# Tuning a nanobody against a winged helix protein

The target was a winged helix-turn-helix DNA-binding protein from Halobacteria, or possibly one domain of it. The binding site covered its β-strands and the neighboring helices and loops.

Target sequence: MRRSGSWQSVWDDRILEWIRENDGHGTPKKLKDSGLIRVSRAHISRRCQKLAENGLLKPVGNGAYIITEEGKAYLDEEYDAERKVYIEESTGSGENHATESTNNA

Starting nanobody (VHH): QLQLVESGGGLVQAGGSLRLSCTASGSIDVMGWFRQGPGKEREFVASIIVKDGRTYYADSVKGRFTISRDNAKNTLYLQMNSLKSEDTAVYYCAANELGSGNSDDFHWGKGTRVTVSS

Predicted structure:
């Protein structure tokens, strides 16, 4: 399960997912025009700003945002968006832990 | 005040190369390139995060364009290879000032025209 922050809203995950799937960048206009995020463009813009304030997006000009490594890690259940720390690796998470049981050098 | 000066635009044959430059004054957080083709909205091309050097590209230019920066000269470059007619546009340099209270307050150059002929 993703570790969302108390500052997040229900559409934030959809915004991050769309941006990741669309070349890692986007604008509130493109997000609205996709038809997949069913709130106003102004609301999407406020969420993009909040996501950027919390390090999951980065503004790059002209209303465009890129998804950060933290934003990708959040979507992949590797980053805690409330505590703003990476989740310590363990067996059974959604990511490969190739260095754990076989790293006897 | 942050000021941006672009250069390097021109006419080039399809398959050719150009290198755009943008010289900035001041302390920069993010620098990047946008372009606006005839009758189109301005679109993202590439950016670099000055502090850590991370780069980002639109899919349409990935593998063909390379963004880089000369930190000593505060100069941003866009190396454009394998140019196509759809790359024809006015290219704008954009940057925001480090420590700005508004991270979405970007400054823009006047633009430099790139024309790719077939």
């Amino acid at each position: 399960m993703r570790r969302s922050g108390s500052w997040q809203s229900v559409w934030d995950d959809r915004i991050l997912e769309w941006i990741r799937e669309n070349d890692g960048h986007g604008t509130p206009k493109k997000l609205k025009d996709s038809g997949l995020i069913r709130v106003s463009r102004a609301h999407i813009s406020r969420r993009c700003q909040k996501l950027a304030e919390n390090g999951l997006l980065k503004p790059v000009g002209n209303g465009a945002y890129i998804i950060t490594e933290e934003g990708k890690a959040y979507l992949d259940e590797e980053y805690d968006a409330e505590r703003k720390v990476y989740i310590e690796e363990s067996t059974g998470s959604g990511e490969n832990h190739a260095t754990e049981s076989t790293n006897n050098a | 005040q942050l000021q941006l000066v672009e250069s390097g635009g021109g006419l080039v044959q399809a398959g050719g190369s150009l290198r755009l430059s943008c010289t900035a004054s001041g302390s920069i957080d993010v620098m990047g390139w946008f372009r606006q083709g005839p009758g189109k909205e301005r679109e993202f091309v590439a950016s670099i995060i000055v502090k850590d050097g991370r780069t980002y590209y639109a899919d349409s230019v990935k593998g063909r364009f390379t963004i880089s920066r000369d930190n000593a000269k505060n100069t941003l470059y866009l190396q454009m290879n394998s140019l196509k007619s759809e790359d024809t546009a006015v290219y704008y340099c954009a940057a925001n000032e480090l420590g700005s209270g508004n991270s979405d307050d970007f400054h823009w150059g006047k633009g430099t025209r790139v024309t790719v002929s077939s």

Every structure and outcome here came from computation, and none was measured in a lab. Residues are numbered sequentially along each chain, not by an antibody scheme.

At the start, the binder's V30, F34, F44, S47 and F106 gathered around target V60, while its Y56 rested on target I66. Salt bridges joined binder D29 to target K58 and binder K62 to target D23. Each round mutated the best binder so far, called the working design.

## Round 1

Computationally, the binder carrying G to S at position 101 and F to V at position 106 bound far more favorably than the starting design.

Glycine had made no steady contact, whereas S101 formed a backbone hydrogen bond to target Q49. Valine kept the phenylalanine's contacts with target V60 and G61 but gave up P59, and binder F34 and R42 gained packing against target A64 and N62, respectively. The smaller side chain may have let the surfaces settle together, though neither mutation was tested alone. Both entered the working design.

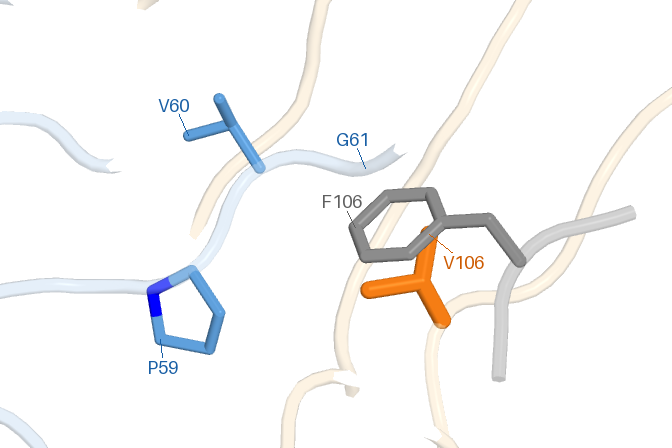
F to V at position 106 beside target P59, V60 and G61, with the old side chain gray, the new one orange and target residues blue. Dashes in these pictures mark polar contacts in a single prediction; only those that persist from model to model count as bonds in the text.

## Round 2

V to M at position 30 and S to K at position 101 left the nanobody a much weaker predicted binder.

V30 had rested on target V60, and S101 had bonded to target Q49. The variant could not be placed reliably, so its contacts were unknown. The longer side chains may have lacked room.

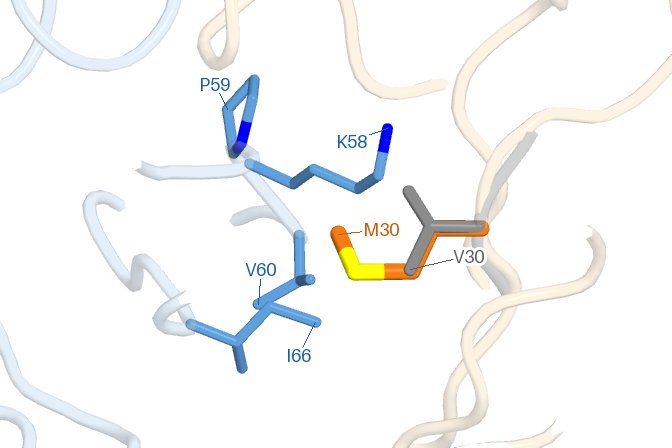
V to M at position 30, overlaid on the working design's pose, with target K58, P59, V60 and I66.

## Round 3

The variant with V to A at position 30 and S to K at position 47 was expected to bind far more weakly than the working design.

Again, no dependable pose emerged. Alanine probably sacrificed packing against target V60, while lysine may have pushed a charge toward the hydrophobic target residues V60 and I66, which serine had only grazed.

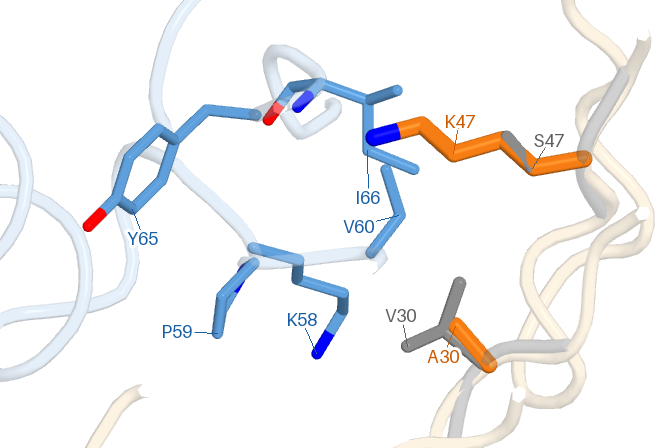
S to K at position 47 and V to A at position 30, overlaid on the earlier pose, with target K58, V60 and I66.

## Round 4

With S to W at position 47, I to L at position 49 and S to N at position 101, predicted affinity fell sharply.

Tryptophan covered target V60, A64 and I66, and asparagine exchanged the bond to target Q49 for one to K58. However, leucine lost isoleucine's contact with target K58, binder F44 left target V60, and binder S103 lost its own bond to target Q49. The added contacts apparently could not replace the old ones.

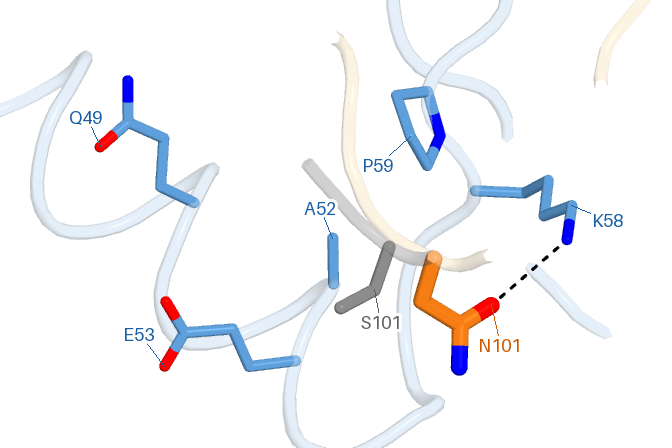
S to N at position 101 among target Q49, A52, E53, K58 and P59.

## Round 5

In the calculations, the binder carrying M to E at position 31 and V to F at position 106 bound much less favorably than the working design.

Neither residue at 31 touched the target steadily, and phenylalanine met target V60 and G61 just as valine had. Elsewhere, some packing against target K58, N62 and E69 disappeared. The ring's bulk could have been responsible, or glutamate could have disturbed the nanobody itself.

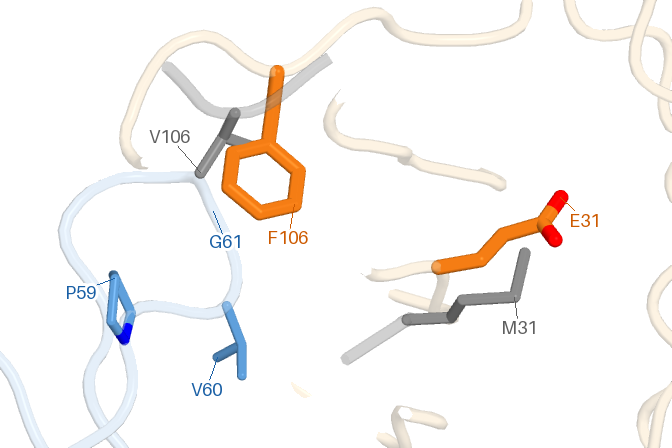
V to F at position 106 and M to E at position 31, with target P59, V60 and G61.

## Round 6

D to W at position 29, V to L at position 30 and Y to S at position 56 made for a far weaker binder in the prediction.

The nanobody adopted a different pose. Tryptophan lay against target Q49, A52, P59 and Y65, with aspartate's salt bridge to K58 gone. Position 30 moved from target V60 to P59, and serine met target K58 instead of G24, I66 and I67. Removing several anchors together probably undid the original arrangement.

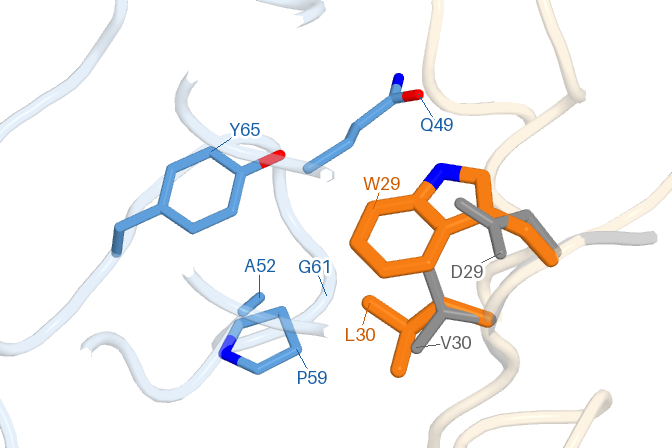
D to W at position 29 and V to L at position 30 near target Q49, A52, P59 and Y65, with the old binder overlaid on the new pose.

## Round 7

The variant with S to G at position 101, S to T at position 103 and V to F at position 106 was predicted to bind much more weakly than the working design.

Both serines had made backbone hydrogen bonds to target Q49, and both bonds vanished. Phenylalanine regained target P59, but binder F34 lost target A64. This largely reversed round 1, with a third mutation on top.

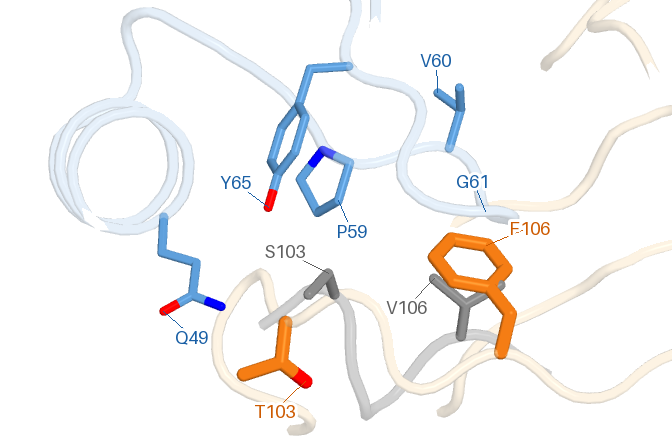
V to F at position 106 and S to T at position 103, with target Q49, P59, V60 and G61.

## Round 8

After D to E at position 29 and S to I at position 103, computed affinity dropped steeply.

Glutamate kept the negative charge but lost the salt bridge to target K58. Isoleucine touched target G63 instead of bonding to Q49, the pose shifted, and binder F34 came off target V60. Either mutation could have driven the shift.

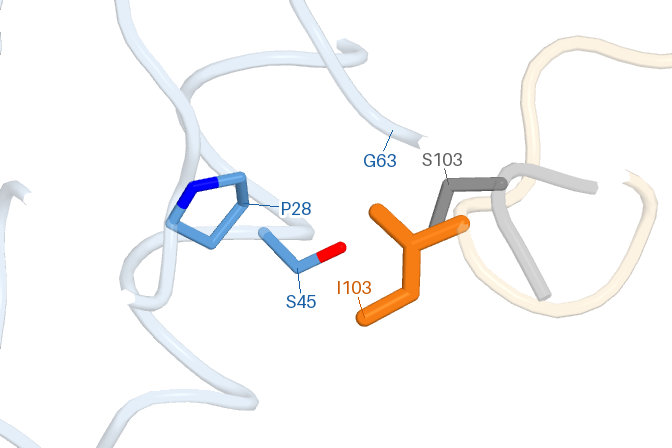
S to I at position 103 near target P28, S45 and G63, with the old binder overlaid on the new pose.

## Round 9

As modelled, the binder carrying K to R at position 51 and R to S at position 54 bound more favorably than the working design.

Lysine had lacked a steady partner, but R51 formed a salt bridge with target E70, despite lying near the positive target K58. Serine gave up the old arginine's salt bridge to target E69, while also removing a positive charge from beside target K72. Relocating the arginine may have suited this mixed-charge surface better. Both mutations were carried forward.

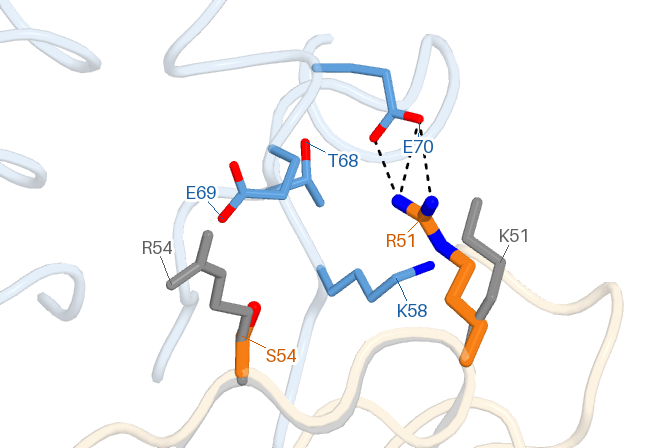
R to S at position 54 and K to R at position 51, with target K58, T68, E69 and E70.

## Round 10

I to T at position 28, N to L at position 96 and S to P at position 103 left the nanobody a stronger predicted binder.

Leucine packed against target P59, which asparagine had only brushed, and proline settled against target Q49 and P59. Position 28 had no steady contact before or after. Positions 101 and 103 both lost their hydrogen bonds to target Q49, suggesting that nonpolar packing around P59 more than compensated. All three mutations joined the working design.

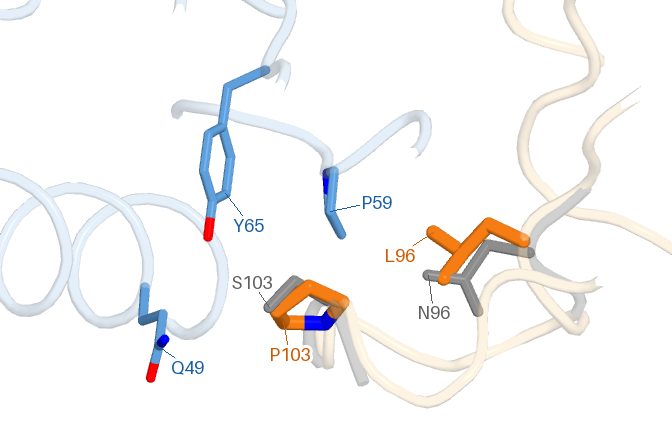
S to P at position 103 and N to L at position 96, with target Q49, P59 and Y65.

## Round 11

The variant with S to I at position 101 and V to T at position 106 was expected to show far weaker binding than the working design.

Serine had by now been resting on target A52, whereas isoleucine met the charged E53. Threonine kept target G61 but lost V60. Both may have been mismatches: a greasy group beside a charge, and a hydroxyl beside a hydrophobic patch.

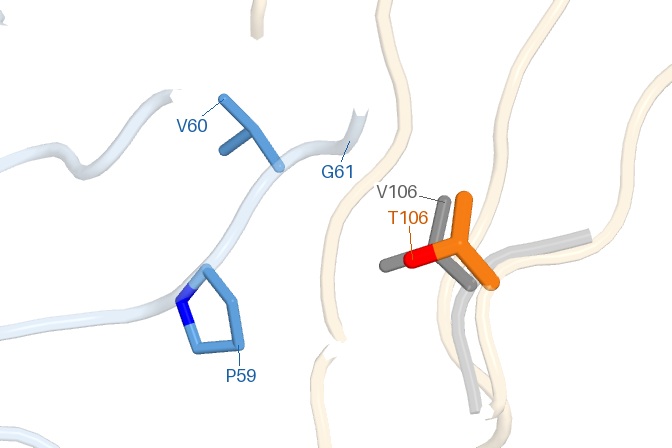
V to T at position 106, with target P59, V60 and G61.

## Round 12

With D to V at position 29, I to T at position 49 and R to Q at position 51, modelled affinity plunged.

No trustworthy pose was found. The mutations removed the charges that had paired with target K58 and E70, and shortened a side chain that had spanned target K58, I66 and T68. Together, those losses plausibly left this edge unanchored.

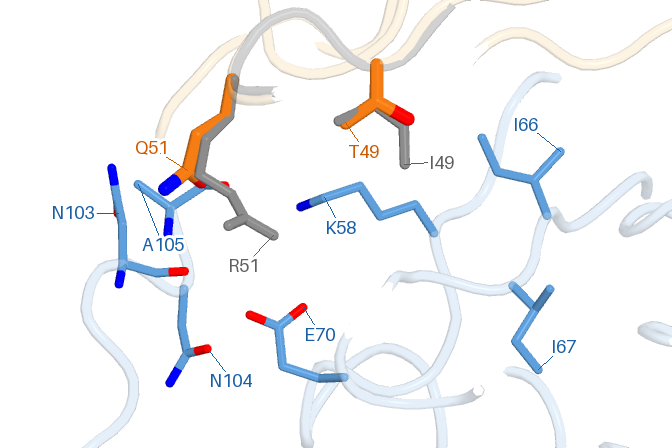
I to T at position 49 and R to Q at position 51, overlaid on the earlier pose, with target K58, I66, E70 and N103.

## Round 13

Computationally, the binder carrying S to G at position 101 and D to H at position 105 bound far less favorably than the working design.

Glycine lost serine's contact with target A52, and the pose changed. Neither residue at 105 had a steady target partner, so the local contacts did little to explain such a large effect.

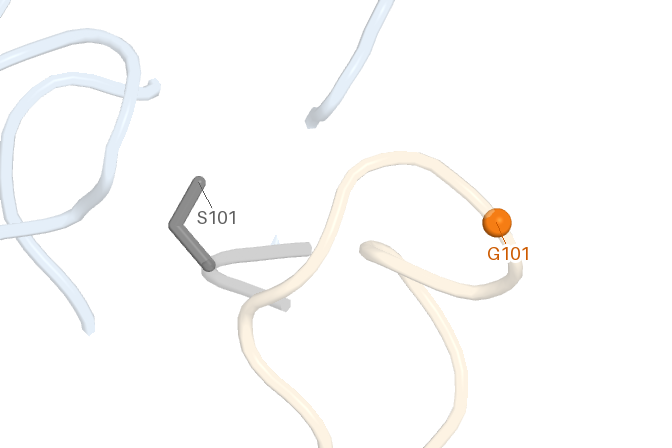
S to G at position 101, with the old binder overlaid on the new pose and no target residue close enough to draw.

## Round 14

I to T at position 49, Y to F at position 56 and V to L at position 106 produced a weaker predicted binder.

Threonine only skimmed target I66, giving up isoleucine's broader packing. Phenylalanine still lay on target G24 and I66 but, lacking a hydroxyl, lost the hydrogen bond to the backbone of I67. Leucine reached target P59 while binder F34 lost target A64, echoing round 7.

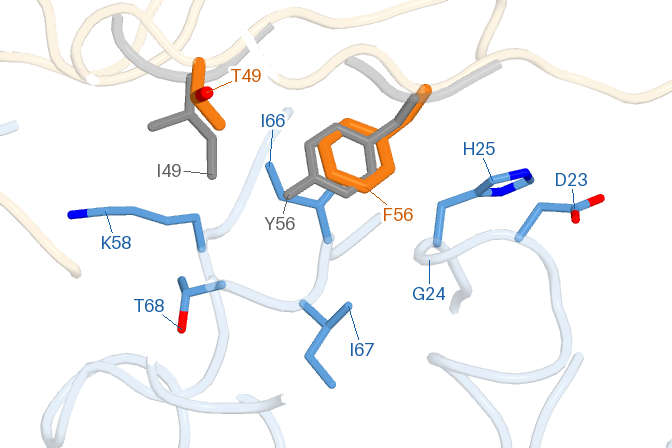
Y to F at position 56 and I to T at position 49, with target G24, K58, I66, I67 and T68.

## Round 15

The variant with R to K at position 51 and Y to R at position 56 was predicted to bind far more weakly than the working design.

It had no reliable placement on the target. Lysine at 51 had been compatible with a defined pose in earlier designs, so suspicion fell more on position 56, where a flexible, charged chain replaced the ring lying on target G24 and I66.

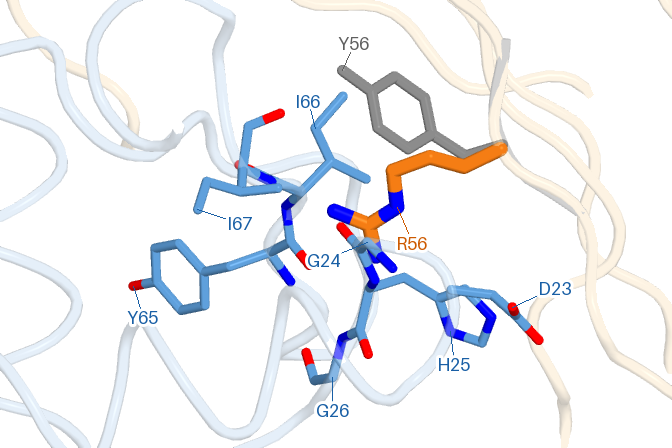
Y to R at position 56, overlaid on the earlier pose, with target G24, H25, I66 and I67.

## Round 16

Following I to Y at position 49, Y to V at position 56 and S to M at position 101, computed affinity fell a long way.

Y49 kept target K58 but lost I66 and T68. V56 touched target G24, H25 and I66 without bonding to I67, and methionine extended from target A52 to E53. A looser hold around target I66 was a plausible cause, though the mutations were not separated.

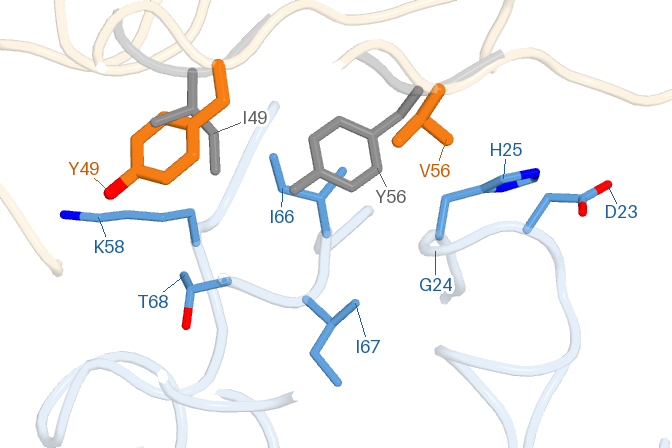
Y to V at position 56 and I to Y at position 49, with target G24, H25, K58, I66, I67 and T68.

## What this target wants from a binder

The best design combined the mutations of rounds 1, 9 and 10. It was predicted to bind far better than the start, with a confidently modelled interface.

Final sequence: QLQLVESGGGLVQAGGSLRLSCTASGSTDVMGWFRQGPGKEREFVASIIVRDGSTYYADSVKGRFTISRDNAKNTLYLQMNSLKSEDTAVYYCAALELGSSNPDDVHWGKGTRVTVSS

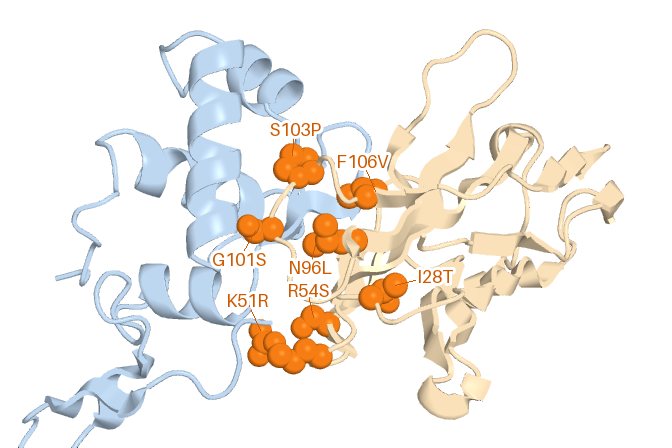
The final complex, with the target pale blue, the binder pale orange and side chains that differ from the start as orange spheres.

The predictions favored close, largely nonpolar packing over target P59, V60 and G61. Binder V30, F34, F44, V106 and W108 supplied it, extended by L96 and P103. Compact residues appeared to suit the binder's long third binding loop, with serine at 101 and valine at 106.

Around target I66, the preferred binder had a branched hydrophobic side chain at 49 and tyrosine at 56, offering both a ring and a hydrogen bond. Binder D29, R51 and K62 paired with the opposite charges of target K58, E70 and D23, respectively.

The predictions disfavored variants with bulk or charge at binder position 47, longer chains or glycine at 101, or replacements for D29, V30, I49, Y56 or V106. Because mutations always came in groups, these preferences remain inferences. Overall, the predictions favored adding packing and charge pairs while keeping the existing hold on target K58, V60 and I66.